User: The target is a WXG100 family type VII secretion protein from Segatella copri. Where does this antibody Fv meet it?

Target: MANDSSMLNIDMVEQFGKNIANVSAQTLEIFSRLGQQLQTVNSVWNDDNYDNFQDNFEHNIMKKIQEVSAEMELFSDYIKKQCEIQRMYKANKYR

Starting Fv: VH: QVQLVQSGAEVKKPGASVKVSCKASGYTDLFAFLNWVRQATGQGLEWMGGMLPKAGSTGYAQKFQGRVTMTTNTAISTAYMELSSLRSEDTAVYYCVRISIFYPSSSSGNAKVPWGQGTLVTVSS VL: QSVLTQPPSASGTPGQRVTISCSGSSSNIGSLFVSWYQQLPGTAPKLLIYSNKKRPSGVPDRFSGSKSGTSASLAIGGLQSEDEADYYCAAWDPESLYAYVFGGGTRLTVL

A model of the two together, with the target as the first chain:
Amino acid sequence: MANDSSMLNIDMVEQFGKNIANVSAQTLEIFSRLGQQLQTVNSVWNDDNYDNFQDNFEHNIMKKIQEVSAEMELFSDYIKKQCEIQRMYKANKYR
Amino acid sequence: QVQLVQSGAEVKKPGASVKVSCKASGYTDLFAFLNWVRQATGQGLEWMGGMLPKAGSTGYAQKFQGRVTMTTNTAISTAYMELSSLRSEDTAVYYCVRISIFYPSSSSGNAKVPWGQGTLVTVSS
Amino acid sequence: QSVLTQPPSASGTPGQRVTISCSGSSSNIGSLFVSWYQQLPGTAPKLLIYSNKKRPSGVPDRFSGSKSGTSASLAIGGLQSEDEADYYCAAWDPESLYAYVFGGGTRLTVL
């Protein structure tokens, strides 16, 4: 009977934490490619309107994606630590 | 803000390997690629390879493919460049540098593109 | 494999305007942003210009960058003795997210 634990399935919770980290990593790579594509657009659009668009894109979209990815890493780290604590708790409780 | 501190100078014999470390402190830009660049005495900057640390993806210059390995230990915010089968022409200062896809406004060059202090690797008999 | 070509040297006297060229191809400079780095003797390089023409804070406005076609240019107005350094252009390679290229470098002497 594992029903007296505050975290009933540590492996499942741990896998979700790993999935958060993986999605964060993939998001950074996808948006890095988009950022590079924004640079190539300058070869066919190179006026003050492009400069304003680029500044807004970098300050609004890219910055927000970085902030989201940083928070996802914090959530992944939190889950990792909670799983470590729960494994230690169960090991001590059943000694 | 962000500082990159590299490991100390090394002297190696031909055929050996060297592993240079680069520790980041301060805020880490997640879109900044970690790059390794070397410079032989009196010569220009030579890009060796780069990675997006959280994604684990790497790209190596063709000249170094098969001899270079770039890795990270995220628990201690440290990256490594290992160069194997050393030759005398590998004698150089090796730099780590973070180069971003985008650059936030209102910051200094050291915050936008931080360079490590450099690591002299000497390969001699 | 530097595909970016710079003159190996440049010179000027204090107060002059000096330009340093950087020639590339349609696939690098023609498509992607150019950065410029300054390397003072005995030090690591530092960012001087990014996104073709932008200056980070702390870089004097006498430094300017421009790009036309497959060529980029760094201009230094009001030349000063502390501007004596090596200057490198650099760009991303559009074929790979990770590939970055430096020019061969230009040694600027202030006479």
């Amino acid at each position: 009977m594992a029903n007296d634990s505050s975290m009933l399935n540590i492996d499942m919770v741990e896998q979700f934490g790993k999935n958060i980290a993986n999605v964060s990593a993939q998001t950074l790579e996808i948006f890095s490619r988009l950022g590079q594509q924004l640079q190539t657009v300058n070869s066919v659009w190179n006026d003050d309107n492009y400069d304003n668009f680029q500044d807004n894109f970098e300050h609004n979209i890219m910055k927000k994606i970085q902030e989201v990815s940083a928070e996802m890493e914090l959530f992944s780290d939190y889950i990792k630590k909670q799983c470590e604590i729960q494994r230690m708790y169960k090991a001590n409780k059943y000694r | 803000q962000v500082q990159l501190v590299q490991s100390g100078a090394e002297v190696k014999k031909p055929g050996a390997s060297v592993k240079v470390s680069c520790k980041a402190s301060g805020y880490t830009d997640l879109f900044a690629f970690l790059n390794w660049v070397r410079q032989a005495t009196g010569q220009g900057l030579e890009w060796m390879g780069g990675m997006l640390p959280k994604a684990g993806s790497t790209g190596y210059a063709q000249k170094f493919q098969g001899r270079v390995t770039m890795t990270t230990n995220t628990a201690i915010s440290t990256a490594y460049m290992e160069l194997s089968s050393l030759r005398s022409e590998d004698t150089a200062v090796y730099y780590c540098v973070r180069i971003s896809i985008f650059y936030p406004s209102s910051s200094s060059g050291n915050a936008k593109v931080p360079w490590g202090q450099g690591t002299l690797v000497t390969v001699s008999s | 494999q530097s595909v970016l070509t710079q003159p190996p040297s440049a010179s000027g006297t204090p107060g002059q305007r000096v330009t340093i060229s950087c020639s590339g191809s349609s696939s690098n400079i023609g498509s992607l942003f150019v950065s410029w780095y300054q390397q003072l003797p005995g030090t690591a390089p530092k960012l001087l210009i990014y996104s073709n023409k932008k200056r980070p804070s702390g870089v004097p406005d006498r430094f300017s960058g421009s790009k036309s076609g497959t060529s980029a240019s760094l201009a230094i107005g009001g030349l000063q003795s502390e501007d004596e350094a090596d200057y490198y252009c650099a760009a991303w390679d559009p074929e790979s997210l990770y590939a970055y290229v430096f020019g061969g470098g230009t040694r600027l002497t202030v006479l």

Advisor: On a helical surface where hydrophobic Leu28, Phe31, Met62 and Ile65 lie among polar and charged residues. Binder residues carry H: or L: for heavy or light chain, target residues have no prefix, and numbering is sequential along each chain. All structures and outcomes here are computed, without experimental confirmation.

User: The first trial is H:Asp29→Glu/H:Ser105→Thr/L:Leu97→Pro. The aspartate grazes Gln66, the serine hydrogen-bonds to His59, and the leucine rests on Ser32 and Arg33. Does this damage binding?

Advisor: It does; predicted binding suffers badly, and no reliable pose emerges. Proline may distort CDR-L3, but its effect isn't isolated. The starting design remains the current lead.

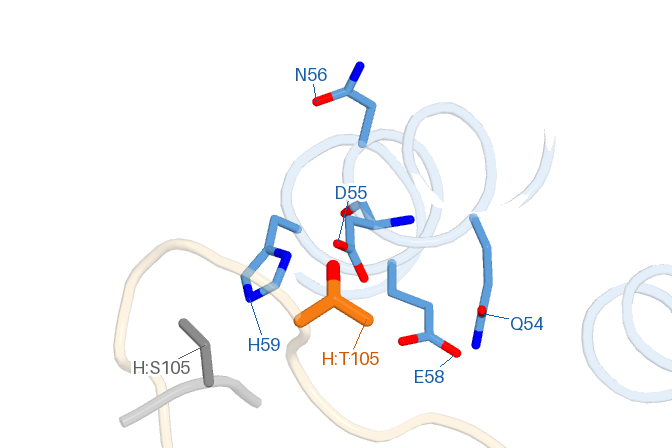
H:Ser105→Thr is overlaid on the earlier pose near Asp55 and His59, with the old side chain gray, the new orange and target residues blue. Here and below, any dashes link polar atoms that lie close in one sampled model; the text counts only contacts that most of the models share.

User: Does H:Phe31→Trp/H:Phe102→Asn/L:Leu97→Glu help or harm? H:Phe31 sits in the hydrophobic patch, H:Phe102 against Glu58 and Met62, and L:Leu97 against Ser32 and Arg33.

Advisor: It harms predicted binding greatly. The placement becomes uncertain, perhaps because polar side chains replace hydrophobic packing.

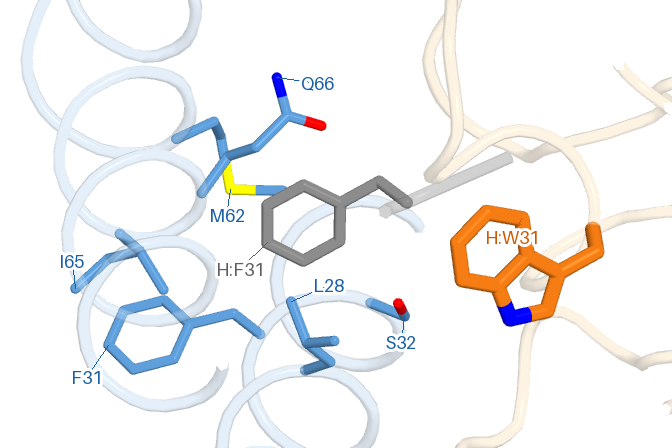
H:Phe31→Trp is overlaid on the earlier pose beside Leu28, Phe31 and Met62.

User: Characterise H:Leu30→Ile/H:Phe102→Leu/L:Lys53→Asp. H:Leu30 touches Leu28, Gln66, Ser69 and Ala70, H:Phe102 meets Glu58 and Met62, and L:Lys53 forms a salt bridge with Asp51.

Advisor: Favourable: predicted binding improves, making this the current lead. H:Leu102 settles against Gly35, Gln54, Phe57 and Glu58, while H:Tyr103 and H:Ser105 gain backbone hydrogen bonds to Gln54 and Asp55. A better-seated CDR-H3 may outweigh the lost salt bridge and reduced packing at H:Ile30.

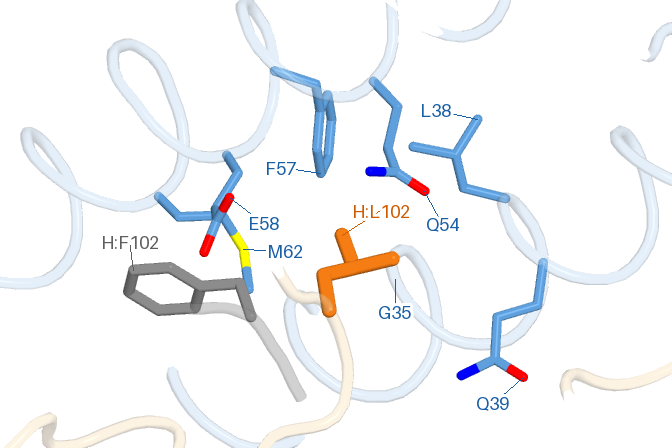
H:Phe102→Leu is shown with Gly35, Gln54, Phe57 and Glu58.

User: Would H:Tyr27→Glu/H:Ile101→Leu help or hurt? The tyrosine brushes Gln66; the isoleucine lies against Gly35 and Gln36, its backbone bonding to Gln39.

Advisor: Hurt, severely, in the prediction, which finds no dependable pose. Possibly the added charge suits this acidic target poorly, or leucine's different branching unsettles CDR-H3.

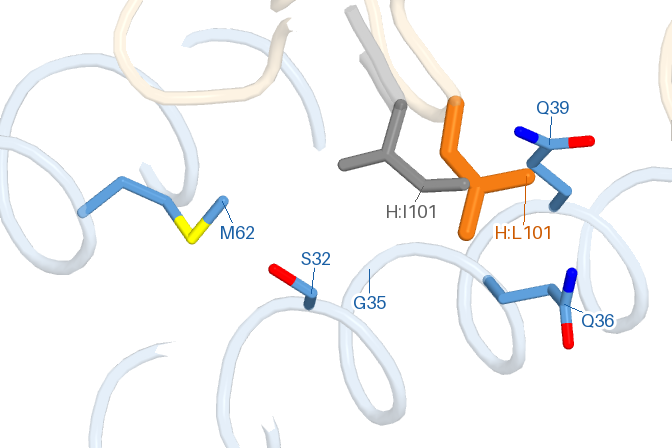
H:Ile101→Leu is overlaid on the earlier pose near Gly35, Gln36 and Gln39.

User: Assess whether H:Phe33→Gln/H:Tyr103→Ser damages binding. H:Phe33 contacts Ser32, and the H:Tyr103 backbone bonds to Gln54.

Advisor: It does; modelled binding falls sharply. H:Ser103 hydrogen-bonds to Gln54 and Glu58, but H:Gln33 makes no lasting contact, and H:Leu102 loses Gly35, Gln54 and Phe57. The new bonds apparently cannot replace that packing.

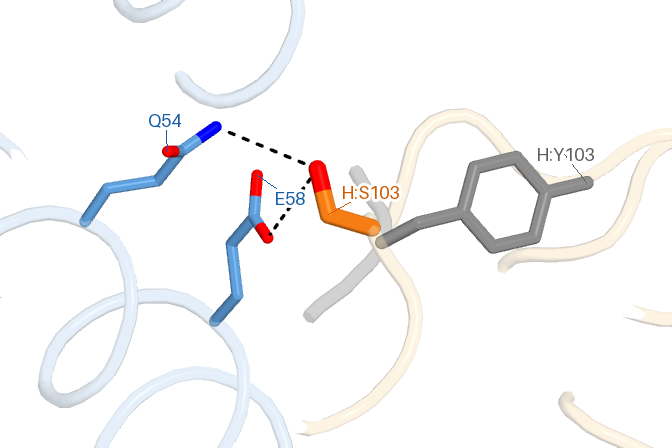
H:Tyr103→Ser is shown with Gln54 and Glu58.

User: Tell me plainly whether H:Ile101→Phe/H:Leu102→Phe helps or harms. Both old residues touch Gly35, and the leucine also reaches Gln54, Phe57 and Glu58.

Advisor: It harms predicted binding heavily, leaving no convincing pose. The starting design accommodates H:Phe102, so the trouble may be H:Phe101 or the adjacent rings together.

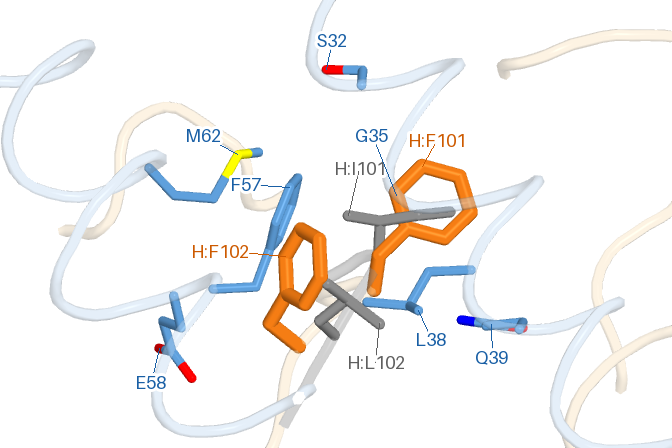
H:Ile101→Phe/H:Leu102→Phe is shown with Gly35, Gln39, Phe57 and Met62.

User: What is the effect of H:Phe31→Val/L:Phe33→Thr? The heavy-chain ring covers the hydrophobic patch; the light-chain ring lies on Gln39 and Asn42.

Advisor: Strongly unfavourable: computed binding suffers and the complex is poorly defined. Small branched side chains probably cannot cover the same surfaces.

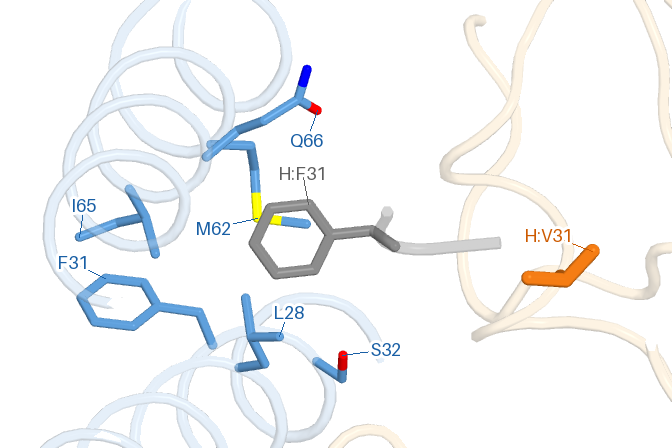
H:Phe31→Val is overlaid on the earlier pose beside Leu28, Phe31, Met62 and Ile65.

User: Would H:Ile101→Thr/L:Lys54→Phe help or hurt? The isoleucine contacts Gly35, Gln36 and Gln39; the lysine pairs with Asp51 in the current lead.

Advisor: Hurt: predicted binding is far worse, with no trustworthy placement. Losing either nonpolar bulk or the salt bridge could be responsible.

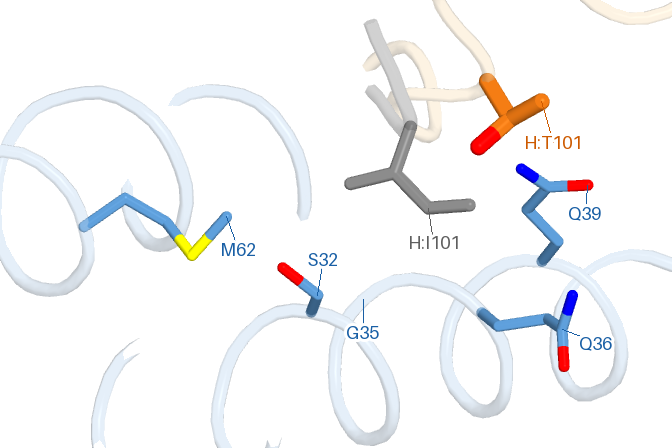
H:Ile101→Thr is overlaid on the earlier pose near Gly35, Gln36 and Gln39.

User: Does H:Ile30→Tyr/H:Lys54→His damage binding? The isoleucine touches Leu28 and Gln66, and this lysine forms a salt bridge with Glu73.

Advisor: It doesn't; predicted binding improves, and this becomes the current lead. H:Tyr30 keeps those contacts, extends over Ser69 and Ala70, and bonds through its backbone to Gln66. Both new residues hydrogen-bond to Glu73. Tyrosine's broad ring and polar tip seem suited to small helix residues bordered by an acid, though histidine may share the credit.

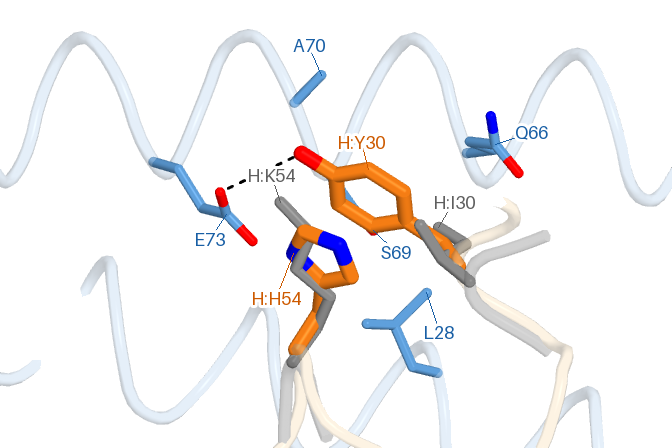
H:Ile30→Tyr/H:Lys54→His is shown with Gln66, Ser69, Ala70 and Glu73.

User: Does H:Ile101→Phe/H:Ser106→Thr/L:Phe33→Lys help or harm? H:Ile101 meets Gln36 and Gln39, H:Ser106 hydrogen-bonds to Asp55, and L:Phe33 covers Gln39 and Asn42.

Advisor: It harms modelled binding greatly. H:Phe101 touches more target, but H:Thr106 loses Asp55, L:Lys33 only skims the surface, and H:Leu102 and H:Tyr103 release Gln54. Local gains seem to come at the wider interface's expense.

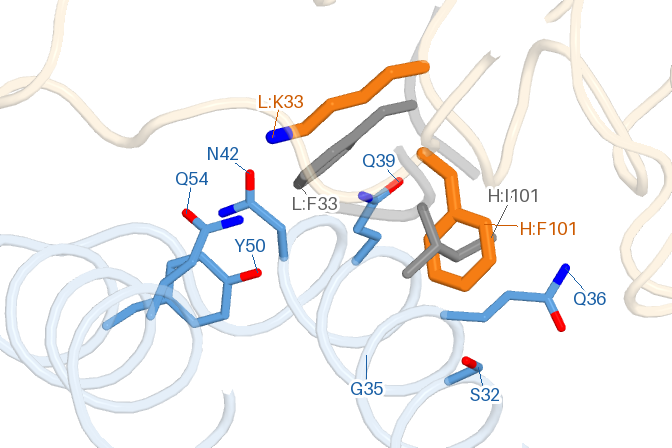
H:Ile101→Phe/L:Phe33→Lys is shown with Gln36, Gln39, Asn42 and Gln54.

User: Characterise H:Leu102→Lys/H:Ser105→Asn/L:Leu32→Asn. H:Leu102 touches Gln54 and Phe57, H:Ser105 meets Asp51 and bonds to Asp55, and L:Leu32 rests on Gln36 and Gln39.

Advisor: Very unfavourable: predicted binding drops, without a settled pose. Placing a charge against Phe57 may be costly, among other possible causes.

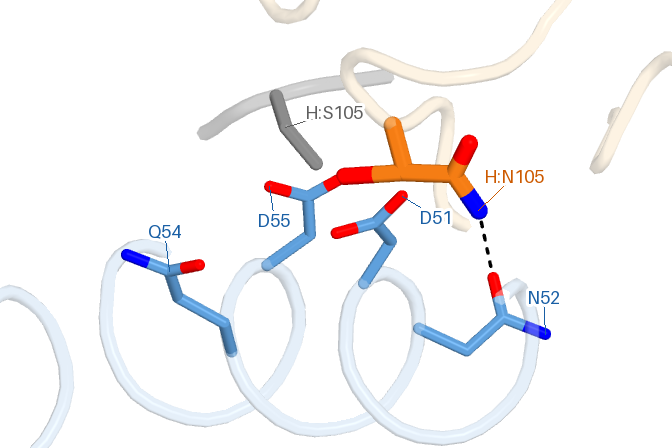
H:Ser105→Asn is shown with Asp51, Gln54 and Asp55.

User: Would H:Tyr30→Ile/H:His54→Lys/L:Leu32→Gln help or hurt? Both heavy-chain residues bond to Glu73, with the tyrosine lying along that helix, and the leucine contacts Gln36 and Gln39.

Advisor: Hurt; computed binding is worse. L:Gln32 adds a hydrogen bond to the Gln36 backbone, but H:Ile30 retains only Leu28 and Gln66, and H:Lys54 finds no stable partner. This suggests the tyrosine and histidine pair matters.

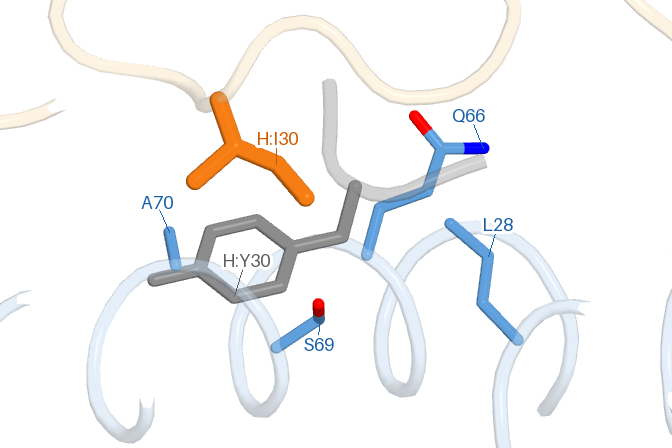
H:Tyr30→Ile is shown near Leu28, Gln66, Ser69 and Ala70, with the old binder overlaid on the new pose.

User: Assess whether H:Phe31→His/H:Phe33→Tyr/H:Ser105→Gln damages binding. The old residues contact the hydrophobic patch, Ser32, and Asp51 with Asp55, respectively.

Advisor: It does; predicted binding suffers greatly, and the docking is unresolved. Histidine may be too polar for the patch, or the other replacements too large.

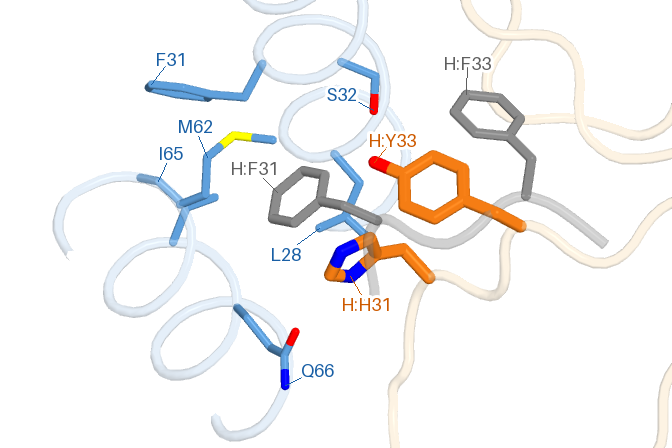
H:Phe31→His/H:Phe33→Tyr is overlaid on the earlier pose near Leu28, Ser32 and Met62.

User: Does H:Leu102→Tyr/L:Leu97→Ile help or harm? The first leucine touches Gln54 and Phe57, the second Ser32 and Arg33.

Advisor: It harms expected binding severely, and no clear pose forms. Tyrosine might crowd CDR-H3, but there are no dependable contacts to explain the loss.

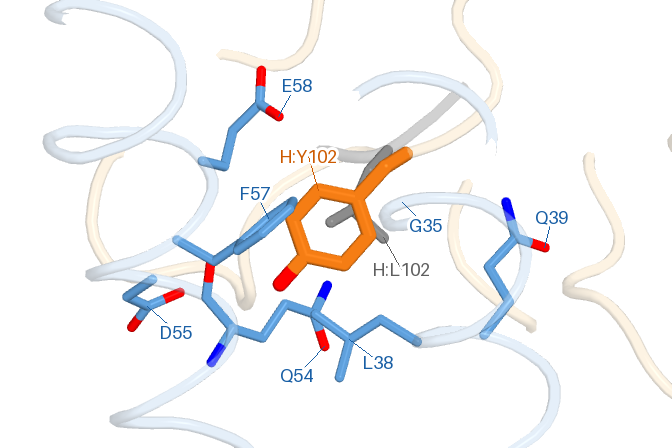
H:Leu102→Tyr is overlaid on the earlier pose beside Gly35, Gln54 and Phe57.

User: Characterise H:Ser100→Pro/L:Leu32→Lys. The serine has no consistent target contact; the leucine lies on Gln36 and Gln39.

Advisor: Favourable: predicted binding improves, and this is now the current lead. L:Lys32 stays against Gln39 and hydrogen-bonds to Thr40 and the Gln36 backbone, while L:Ser31 also engages Thr40. A long hydrogen-bond donor plausibly suits this polar edge. H:Pro100 remains off the target but may contribute by stiffening CDR-H3.

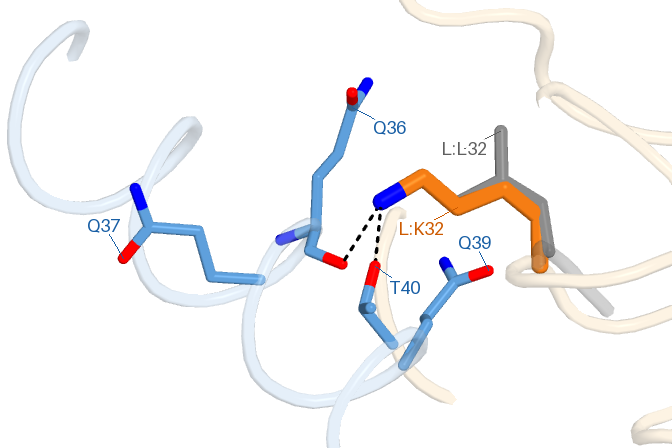
L:Leu32→Lys is shown with Gln36, Gln39 and Thr40.

User: Would H:Tyr27→Trp/H:Tyr30→Ile/H:Phe31→Trp help or hurt? H:Tyr27 bonds to Gln66, H:Tyr30 stretches from Gln66 to Glu73, and H:Phe31 occupies the hydrophobic patch.

Advisor: Hurt, by a large predicted margin. H:Trp31 keeps the patch and bonds to the Met62 backbone, but H:Trp27 disengages, H:Ile30 covers less helix, and the Glu73 hydrogen bonds disappear. Those losses probably outweigh the new bond.

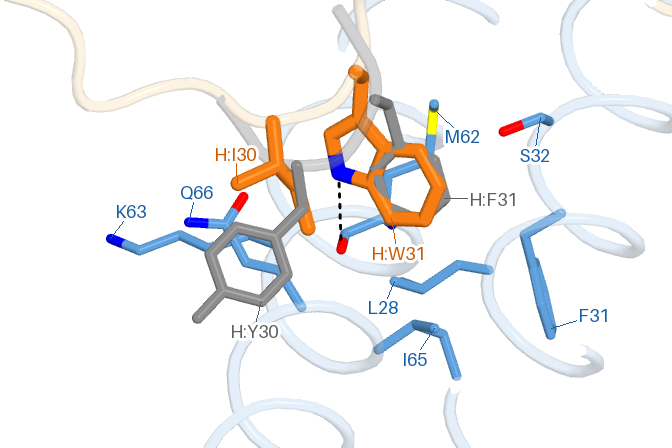
H:Tyr30→Ile/H:Phe31→Trp is shown with Leu28, Phe31, Met62 and Gln66.

User: Which design is best overall?

Advisor: The current lead, predicted to bind far better than the start, with a confidently modelled interface. It carries H:Leu30→Tyr/H:Lys54→His/H:Ser100→Pro/H:Phe102→Leu/L:Leu32→Lys/L:Lys53→Asp.

Final Fv: VH: QVQLVQSGAEVKKPGASVKVSCKASGYTDYFAFLNWVRQATGQGLEWMGGMLPHAGSTGYAQKFQGRVTMTTNTAISTAYMELSSLRSEDTAVYYCVRIPILYPSSSSGNAKVPWGQGTLVTVSS VL: QSVLTQPPSASGTPGQRVTISCSGSSSNIGSKFVSWYQQLPGTAPKLLIYSNDKRPSGVPDRFSGSKSGTSASLAIGGLQSEDEADYYCAAWDPESLYAYVFGGGTRLTVL

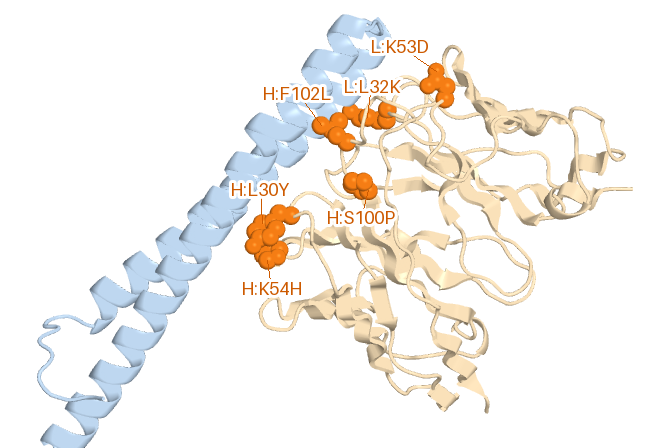
The final complex has the target in pale blue and the binder in pale orange, with side chains that differ from the start as orange spheres.

User: What does this target want from a binder?

Advisor: The predictions favour fitted hydrophobic packing bordered by hydrogen bonds, although mutations come in groups, so individual preferences are inferred. That means H:Phe31 on Leu28, Phe31, Met62 and Ile65, H:Phe33 on Ser32, and H:Tyr30 with H:His54 reaching Glu73. CDR-H3 does best with aliphatic H:Ile101 and H:Leu102 around Gly35, the H:Tyr103 backbone at Gln54, and small, polar H:Ser105 at Asp55. On the light chain, they favour a long donor like L:Lys32 near Thr40, aromatic L:Phe33 over Gln39 and Asn42, and L:Leu97 against Ser32 and Arg33.

They argue against shrinking the contacting aromatics, putting bulky or polar residues at H:Ile101 and H:Leu102, and trading established packing for an extra hydrogen bond.